# Swaps in a minibinder against a bacterial anti-sigma factor antagonist

Target, a bacterial anti-sigma factor antagonist or one domain of it: MEHETREVGPVSVVSLRGEVDLEHSPVARDVLLRCVRAGRHLAVDLSGVSYIDSSGIASLVEAFQESRKRGTRFSLAAVSPTAMRVFELARLDRVFTIHDRLEDALADGA

Starting binder, 67 residues: MSEFVEEIFKALKKNFKSKEEIKEEFEMLALKMIQKILESEDNEEIVEKLRNIFYEFHRKFRKYLKQ

Backbone model:
Amino acid sequence: MEHETREVGPVSVVSLRGEVDLEHSPVARDVLLRCVRAGRHLAVDLSGVSYIDSSGIASLVEAFQESRKRGTRFSLAAVSPTAMRVFELARLDRVFTIHDRLEDALADGA
Amino acid sequence: MSEFVEEIFKALKKNFKSKEEIKEEFEMLALKMIQKILESEDNEEIVEKLRNIFYEFHRKFRKYLKQ
């Protein structure tokens, strides 16, 4: 799994690439939490994510809950249809703000 | 806490025959634990306990996959 962080105004954009699974989710968790703990709004670009499991989902949930505690914005972008089914099984499709495209998340302020 | 997670994992191994079947049931249980974490968000003590159980559950499963 590869990751990249860039700053777009008050928003941190974290792009994840590959599989966000049991092996790689600790790295994803740490990257996301660093942004949220810095008080940044966070948009997670999932366009490069081919597979995600419960450990990857838990990393997203932890960052989301931290963001809510801090009053910052948290959204996901470009979730594949396959990954969306996992979100739906966990009933997270109504919990997360999910944009079809990253630019939509950025236009909304994360 | 370790004993509770150990009993759940033993039940999974006893009731299912393949690592693939156990992995699938593990994932369904893990997603249910995530739902409970979200449902308990207003109680930080409960969230911390559930998150600890979740990560212990994953640590045991990771060890099982390496055998």
């Amino acid at each position: 799994m590869e990751h990249e962080t860039r700053e777009v105004g008050p928003v941190s954009v974290v792009s994840l690439r590959g599989e966000v699974d049991l092996e790689h989710s600790p790295v994803a968790r740490d990257v996301l939490l660093r942004c949220v703990r810095a008080g940044r709004h966070l948009a997670v670009d999932l366009s490069g994510v081919s597979y995600i499991d419960s450990s990857g989902i838990a990393s997203l949930v932890e960052a989301f809950q931290e963001s809510r505690k801090r009053g910052t914005r948290f959204s996901l972008a470009a979730v594949s249809p396959t990954a969306m089914r996992v979100f739906e099984l966990a009933r997270l499709d109504r919990v997360f703000t999910i944009h079809d495209r990253l630019e939509d998340a950025l236009a909304d302020g994360a | 806490m370790s004993e509770f997670v150990e009993e759940i994992f033993k039940a999974l191994k006893k009731n299912f025959k393949s690592k693939e079947e156990i992995k699938e049931e593990f994932e369904m249980l893990a997603l249910k634990m995530i739902q409970k974490i979200l449902e308990s968000e207003d109680n930080e003590e409960i969230v911390e306990k559930l998150r600890n159980i979740f990560y212990e559950f994953h640590r045991k499963f990771r060890k099982y996959l390496k055998q």

The site centres on a target helix carrying small or nonpolar residues (Ser54, Ile57, Ala58, Val61), followed by polar ones (Glu62, Gln65, Arg68, Lys69). Target Leu22 and a patch around Leu89 and Ala90 flank it. The binder meets this surface with its second and third helices.

All structures and effects here come from comparing computed models, not from measurement. Each trial makes its swaps in the parent, the best design so far.

## Trial 1: p.Phe57Leu and p.Lys63Glu

Do p.Phe57Leu and p.Lys63Glu reduce binding to the target? No, they increase predicted binding, and this design becomes the parent.

Neither position, both in the binder's third helix, keeps a lasting contact with the target before or after. Elsewhere, binder Leu31 reaches target Leu89, while binder Gln35 loses a hydrogen bond and Glu44 a salt bridge. These shifts do not clearly explain the gain.

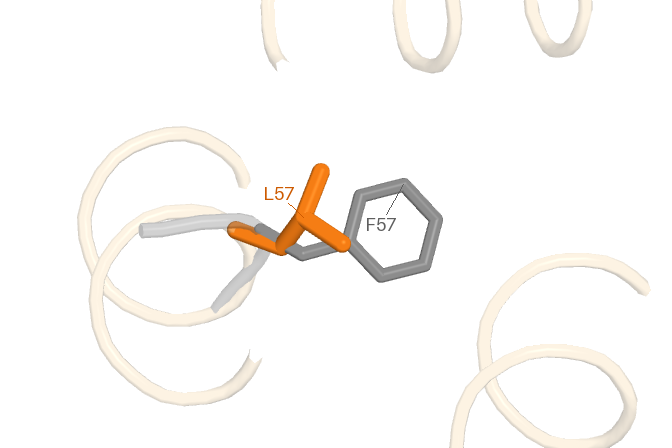
The p.Phe57Leu swap, with the old side chain gray and the new one orange; target residues, blue in close-ups, are too distant to appear here. In every panel, a dashed line is a polar contact in that particular model; a bond that most other predictions lack is treated as absent in the text.

## Trial 2: p.Leu38Val and p.Glu44Asn

Does the variant with p.Leu38Val and p.Glu44Asn gain or lose affinity? It loses a great deal of predicted affinity, so the parent stays.

In the second helix, the shorter Val38 keeps target Val61 and Leu92 but trades Phe64 for Val95. In the third, Asn44 gives up a faint contact with target Lys69. Binder Gln35 also loses its hydrogen bond to the target Leu89 backbone, and binder Arg51 ends up near the like-charged target Lys69. Either swap could be responsible.

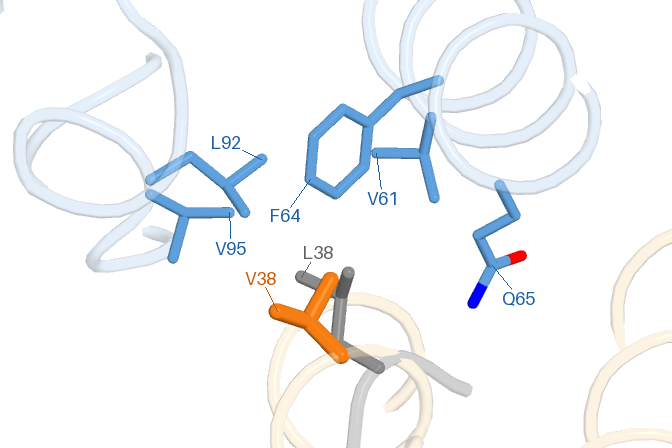
The p.Leu38Val swap beside target Val61, Phe64, Gln65, Leu92 and Val95.

## Trial 3: p.Arg51Trp and p.Arg62Lys

Do p.Arg51Trp and p.Arg62Lys make the binder stick better? Yes, they improve modelled binding, and both are carried forward.

Both lie in the third helix. Binder Arg51 forms a salt bridge with target Glu62 and a hydrogen bond with Gln65. Tryptophan gives up the bridge, still bonds to Gln65, and spreads its ring over target Ala58, Val61 and Glu62. Binder Lys62 keeps target Leu22 but leaves Glu23. Covering nonpolar surface with the ring plausibly helps, though the swaps are not tested separately.

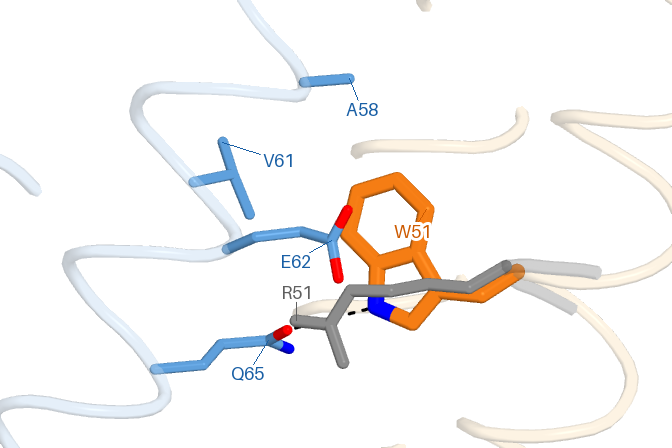
The p.Arg51Trp swap beside target Ala58, Val61, Glu62 and Gln65.

## Trial 4: p.Ala30Asn and p.Trp51Leu

Do p.Ala30Asn and p.Trp51Leu weaken binding? Yes, predicted binding falls sharply, and neither is kept.

Binder position 30, in the second helix, only grazes target Ser54 with either side chain. Binder Leu51 still meets target Glu62, but loses Ala58, Val61 and the hydrogen bond to Gln65. This suggests that being hydrophobic is not enough here, since leucine lacks tryptophan's breadth and its ring NH donor.

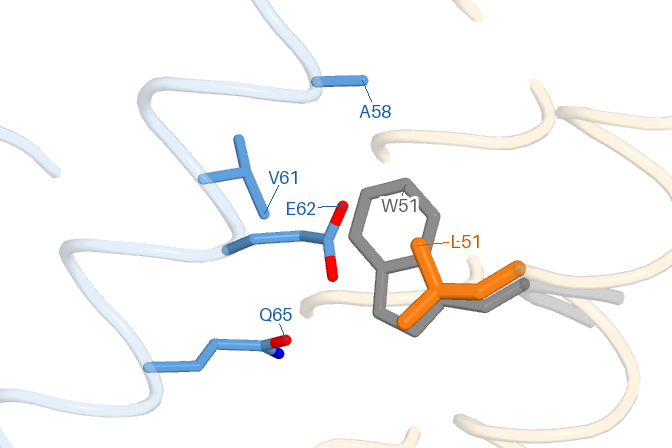
The p.Trp51Leu swap beside target Ala58, Val61, Glu62 and Gln65.

## Trial 5: p.Leu31Met and p.Trp51Leu

Is affinity gained or lost with p.Leu31Met and p.Trp51Leu? It is predicted to be lost, and the parent stands.

Binder Leu51 sheds the same contacts as before. In the second helix, the flexible Met31 retains target Ser54 and Ala90 but misses Val86. Two declines sharing Leu51 point toward the missing tryptophan, while their different sizes suggest that the accompanying swaps matter too.

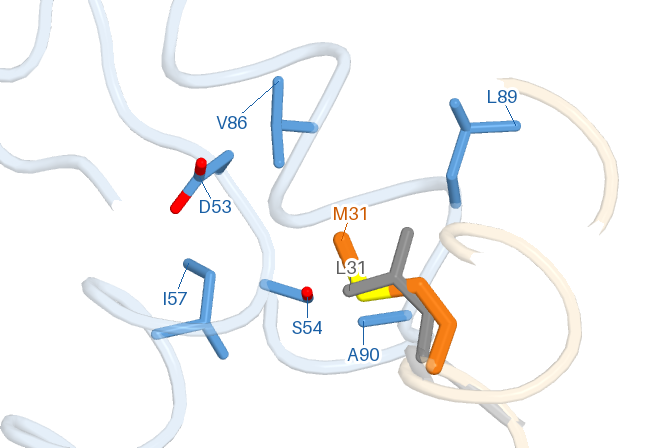
The p.Leu31Met swap among target residues including Ser54, Val86 and Ala90.

## Trial 6: p.Glu27Asp and p.Glu41Tyr

Would p.Glu27Asp and p.Glu41Tyr give a tighter hold on the target? No, computed binding stays roughly where it is, and the parent is retained.

In the second helix, Asp27 preserves glutamate's hydrogen bonds to the backbone and side chain of target Ser54, so a shorter carboxylate appears sufficient. In the binder's loop, Tyr41 forfeits the salt bridge to target Arg68. A new bridge from binder Lys23 to target Asp53 may compensate.

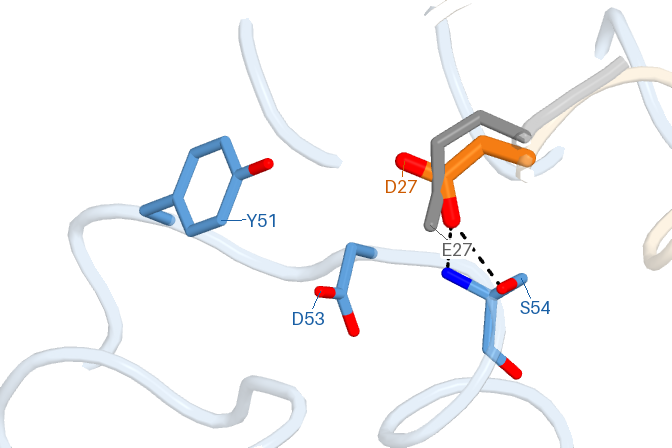
The p.Glu27Asp swap beside target Tyr51, Asp53 and Ser54.

## Trial 7: p.Glu44Leu and p.Trp51Ser

Do p.Glu44Leu and p.Trp51Ser reduce binding? Yes, they greatly reduce predicted binding, and both are dropped.

Binder position 44 brushes target Lys69 either way. Binder Ser51, however, holds none of tryptophan's contacts with target Ala58, Val61, Glu62 and Gln65. Leaving that stretch of helix uncovered by so small a side chain is the likelier cause.

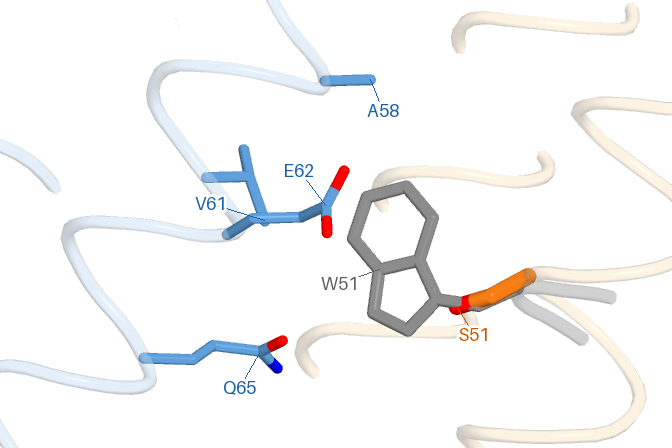
The p.Trp51Ser swap beside target Ala58, Val61, Glu62 and Gln65.

## Trial 8: p.Glu27Tyr, p.Leu31Trp, p.Gln35Tyr and p.Glu41Tyr

Does combining p.Glu27Tyr, p.Leu31Trp, p.Gln35Tyr and p.Glu41Tyr raise or lower affinity? It lowers modelled affinity steeply, so the parent stays.

Every new ring finds a partner. Binder Trp31 adds target Ile57, binder Tyr35 bonds to the backbone of target Ala90 instead of Leu89, and binder Tyr41 rests against target Arg68 without a salt bridge. Binder Tyr27 bonds to target Asp53 but abandons Ser54. The added bulk apparently cannot replace the lost polar pairings, though no single swap can be blamed.

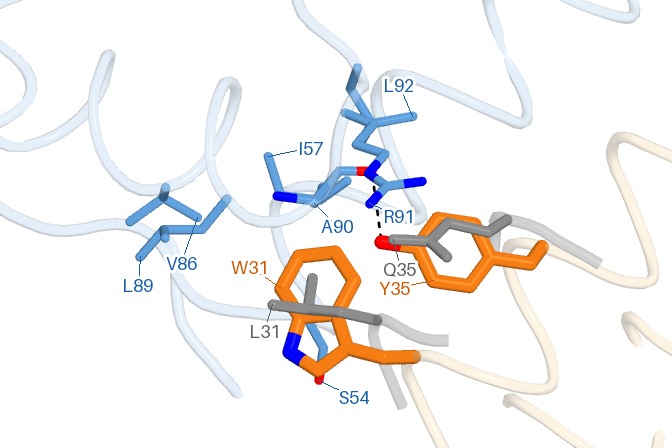
The p.Leu31Trp and p.Gln35Tyr swaps among target residues including Ile57, Val86, Leu89 and Ala90.

## Trial 9: p.Leu31Val and p.Gln35Tyr

Do p.Leu31Val and p.Gln35Tyr help the binder stick? No, they make predicted binding worse, and neither is adopted.

Binder Val31 keeps target Ala90 but falls short of Ser54 and Val86. One helical turn along, Tyr35 bonds to the backbone of target Ala90 and Arg91 in place of Leu89. Thinner packing at 31 may outweigh those new bonds, or the tyrosine may itself fit poorly.

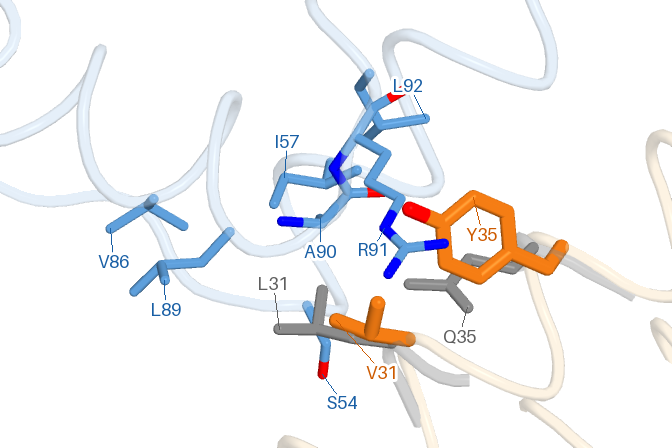
The p.Gln35Tyr and p.Leu31Val swaps among target residues including Ser54, Val86, Ala90 and Arg91.

## Trial 10: p.Lys10Glu and p.Leu29Ile

Is binding reduced by p.Lys10Glu and p.Leu29Ile? No, it is predicted to hold about level, and the parent remains.

Binder positions 10 and 29, in the first and second helices, have no consistent target partner before or after. That probably explains why even a charge reversal matters little.

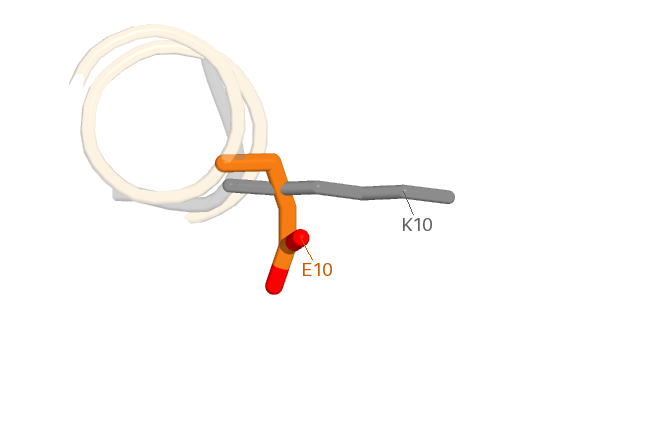
The p.Lys10Glu swap, with no target residue near enough to draw.

## Trial 11: p.Glu27Ala and p.Tyr55Phe

Does the variant with p.Glu27Ala and p.Tyr55Phe gain or lose affinity? It loses heavily in the prediction and is set aside.

Both swaps remove hydrogen-bonding groups. Binder Ala27 lets go of target Ser54, and Phe55, in the third helix, lacks the hydroxyl that bonds to target Glu62. Any relief from removing a negative charge near target Asp53 seems too small to offset these losses.

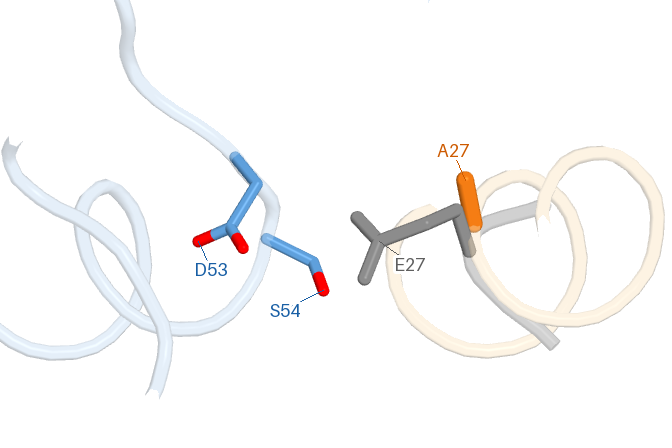
The p.Glu27Ala swap beside target Asp53 and Ser54.

## Trial 12: p.Ile37Tyr and p.Glu41Tyr

Would you expect p.Ile37Tyr and p.Glu41Tyr to improve binding? They make modelled binding much worse, and the parent stays.

In the second helix, Ile37 only skims target Gln65, whereas Tyr37 lies against both Val61 and Gln65. Binder Tyr41 replaces the salt bridge to target Arg68 with a hydrogen bond. Since Tyr41 is tolerated in trial 6, suspicion falls on Tyr37 or the pairing, but the contacts do not explain so large a drop.

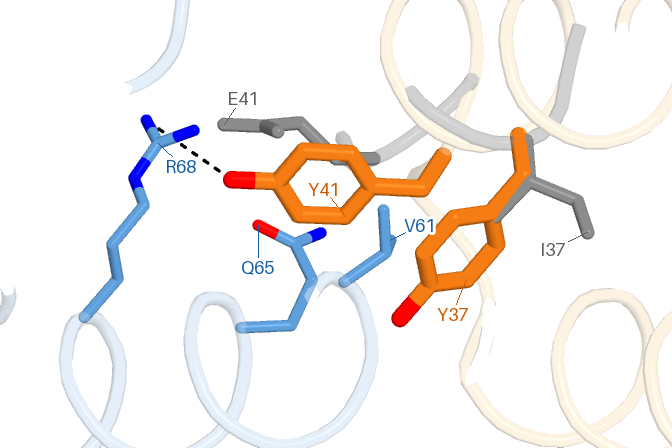
The p.Glu41Tyr and p.Ile37Tyr swaps beside target Val61, Gln65 and Arg68.

## Trial 13: p.Glu27Arg, p.Leu38Met, p.Phe54Arg and p.Phe61Tyr

Do p.Glu27Arg, p.Leu38Met, p.Phe54Arg and p.Phe61Tyr reduce binding? Yes, predicted binding drops severely, and all are discarded.

The binder cannot be placed reliably, so its new contacts are unknown. In the parent, Glu27 bonds to target Ser54, Leu38 meets target Val61 and Phe64, and third-helix Phe54 covers target Ala58, while binder Phe61 has no regular partner. Arginine could plausibly disrupt either the hydrogen bonding at binder position 27 or the nonpolar packing at 54.

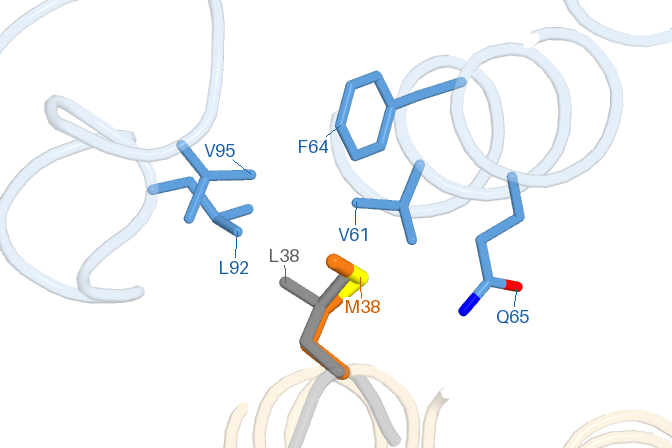
The p.Leu38Met swap with target Val61, Phe64, Gln65, Leu92 and Val95.

## Trial 14: p.Glu27Ala and p.Glu44Arg

Does affinity rise or fall with p.Glu27Ala and p.Glu44Arg? Computed affinity falls a long way, leaving the parent in place.

Binder Ala27 again loses the bonds to target Ser54, this time with binder Tyr55 intact. That strengthens the case for a carboxylate at 27 without proving it, because binder Arg44 also brings a positive charge close to target Lys69.

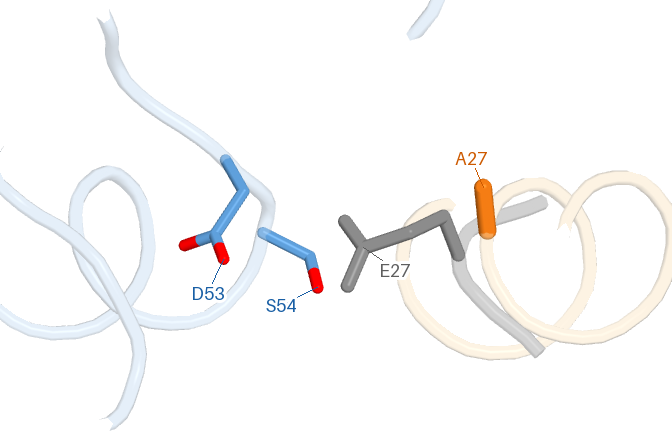
The p.Glu27Ala swap next to target Asp53 and Ser54.

## Trial 15: p.Lys10Asn, p.Glu25Ala, p.Leu38Val and p.Phe61Leu

Do p.Lys10Asn, p.Glu25Ala, p.Leu38Val and p.Phe61Leu make the binder stick better? Yes, they improve predicted binding, and all four enter the parent.

Binder positions 10 and 25 stay off the interface, and Leu61 just brushes target Leu22. Binder Val38 keeps target Val61 and exchanges Phe64 for Val95. Nearby, binder Leu31 gains target Leu89 and binder Ile34 gains target Ser54, so the second helix may sit more snugly. Val38 also appears in the large decline of trial 2, which suggests that the accompanying swaps or the different parent decide the result.

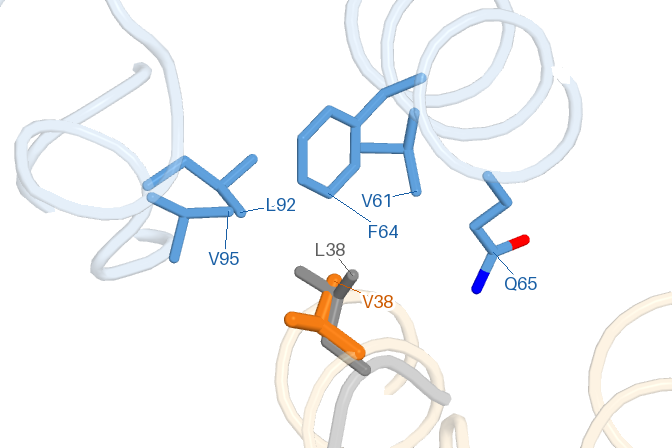
The p.Leu38Val swap with target Val61, Phe64, Gln65, Leu92 and Val95.

## Trial 16: p.Ala30Tyr, p.Gln35Val, p.Glu41Lys and p.Tyr55Leu

Do p.Ala30Tyr, p.Gln35Val, p.Glu41Lys and p.Tyr55Leu weaken binding? Yes, expected binding is far weaker, and none is kept.

No trustworthy arrangement of the complex emerges, so only the parent's contacts offer clues. Binder Val35 and Leu55 lack the groups that bond to the target's Leu89 backbone and Glu62. Binder Lys41 reverses the charge facing target Arg68, and binder Tyr30 adds bulk near target Ser54. Any of these could contribute.

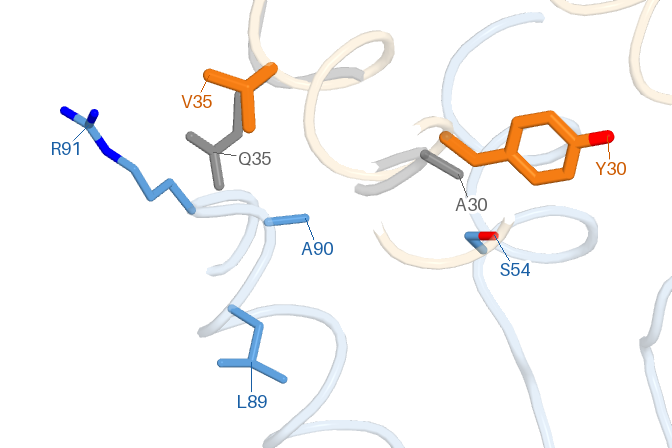
The p.Gln35Val and p.Ala30Tyr swaps with target Ser54, Leu89, Ala90 and Arg91.

## Trial 17: p.Glu27Arg, p.Leu31Phe, p.Val38Ser and p.Leu61Tyr

Is affinity gained or lost with p.Glu27Arg, p.Leu31Phe, p.Val38Ser and p.Leu61Tyr? Much predicted affinity is lost, and the parent stands.

Binder Arg27 loses the hydrogen bonds to target Ser54, and the small, polar Ser38 gives up close packing with target Val61 and Val95. Binder Phe31 trades target Leu89 for Ile57, while binder Tyr61 finds no lasting partner. The losses at 27 and 38 look the likeliest causes, though neither is isolated.

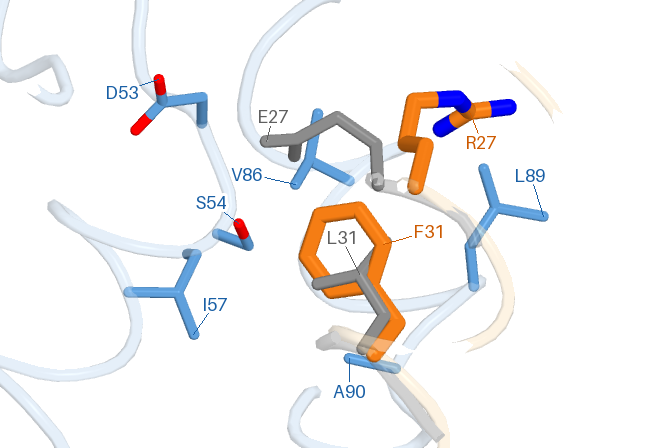
The p.Leu31Phe and p.Glu27Arg swaps among target residues including Asp53, Ser54, Ile57 and Leu89.

## The final design and what the target wants

The best design comes from trial 15 and is predicted to bind far better than the start, with a confidently modelled interface. It carries p.Lys10Asn, p.Glu25Ala, p.Leu38Val, p.Arg51Trp, p.Phe57Leu, p.Phe61Leu, p.Arg62Lys and p.Lys63Glu.

Final binder: MSEFVEEIFNALKKNFKSKEEIKEAFEMLALKMIQKIVESEDNEEIVEKLWNIFYELHRKLKEYLKQ

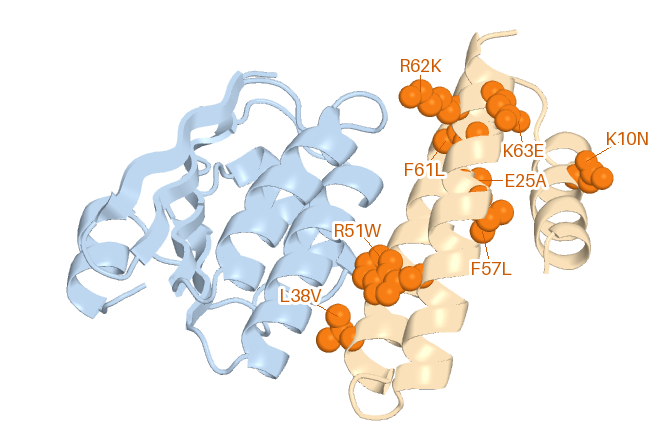
The final complex, with the target pale blue, the binder pale orange and side chains that differ from the start as orange spheres.

The predictions favor a nonpolar centre edged with polar pairings, although grouped swaps make each preference an inference. At binder position 51, they favor tryptophan, which covers target Ala58 and Val61 while bonding to Gln65. They favor leucine at 31, against target Val86, Leu89 and Ala90, and an aliphatic residue such as valine or leucine at 38, against target Val61. Binder Ile34 and Phe54 complete the centre around target Ala58, and binder His58 and Lys62 meet target Leu22, though these positions are tested little or not at all.

At the edges, the predictions favor glutamate or aspartate at binder position 27 to bond with target Ser54, despite nearby Asp53. The best design also keeps Gln35 for the target Leu89 backbone, Tyr55 for target Glu62, and Glu41 for target Arg68, although that salt bridge seems replaceable in some settings.

The designs predicted to fare poorly suggest what to avoid: removing the carboxylate at 27, shrinking Trp51 or Leu31, making position 38 small and polar, stripping the hydroxyl from 55, and adding several aromatic rings along the second helix and its adjoining loop.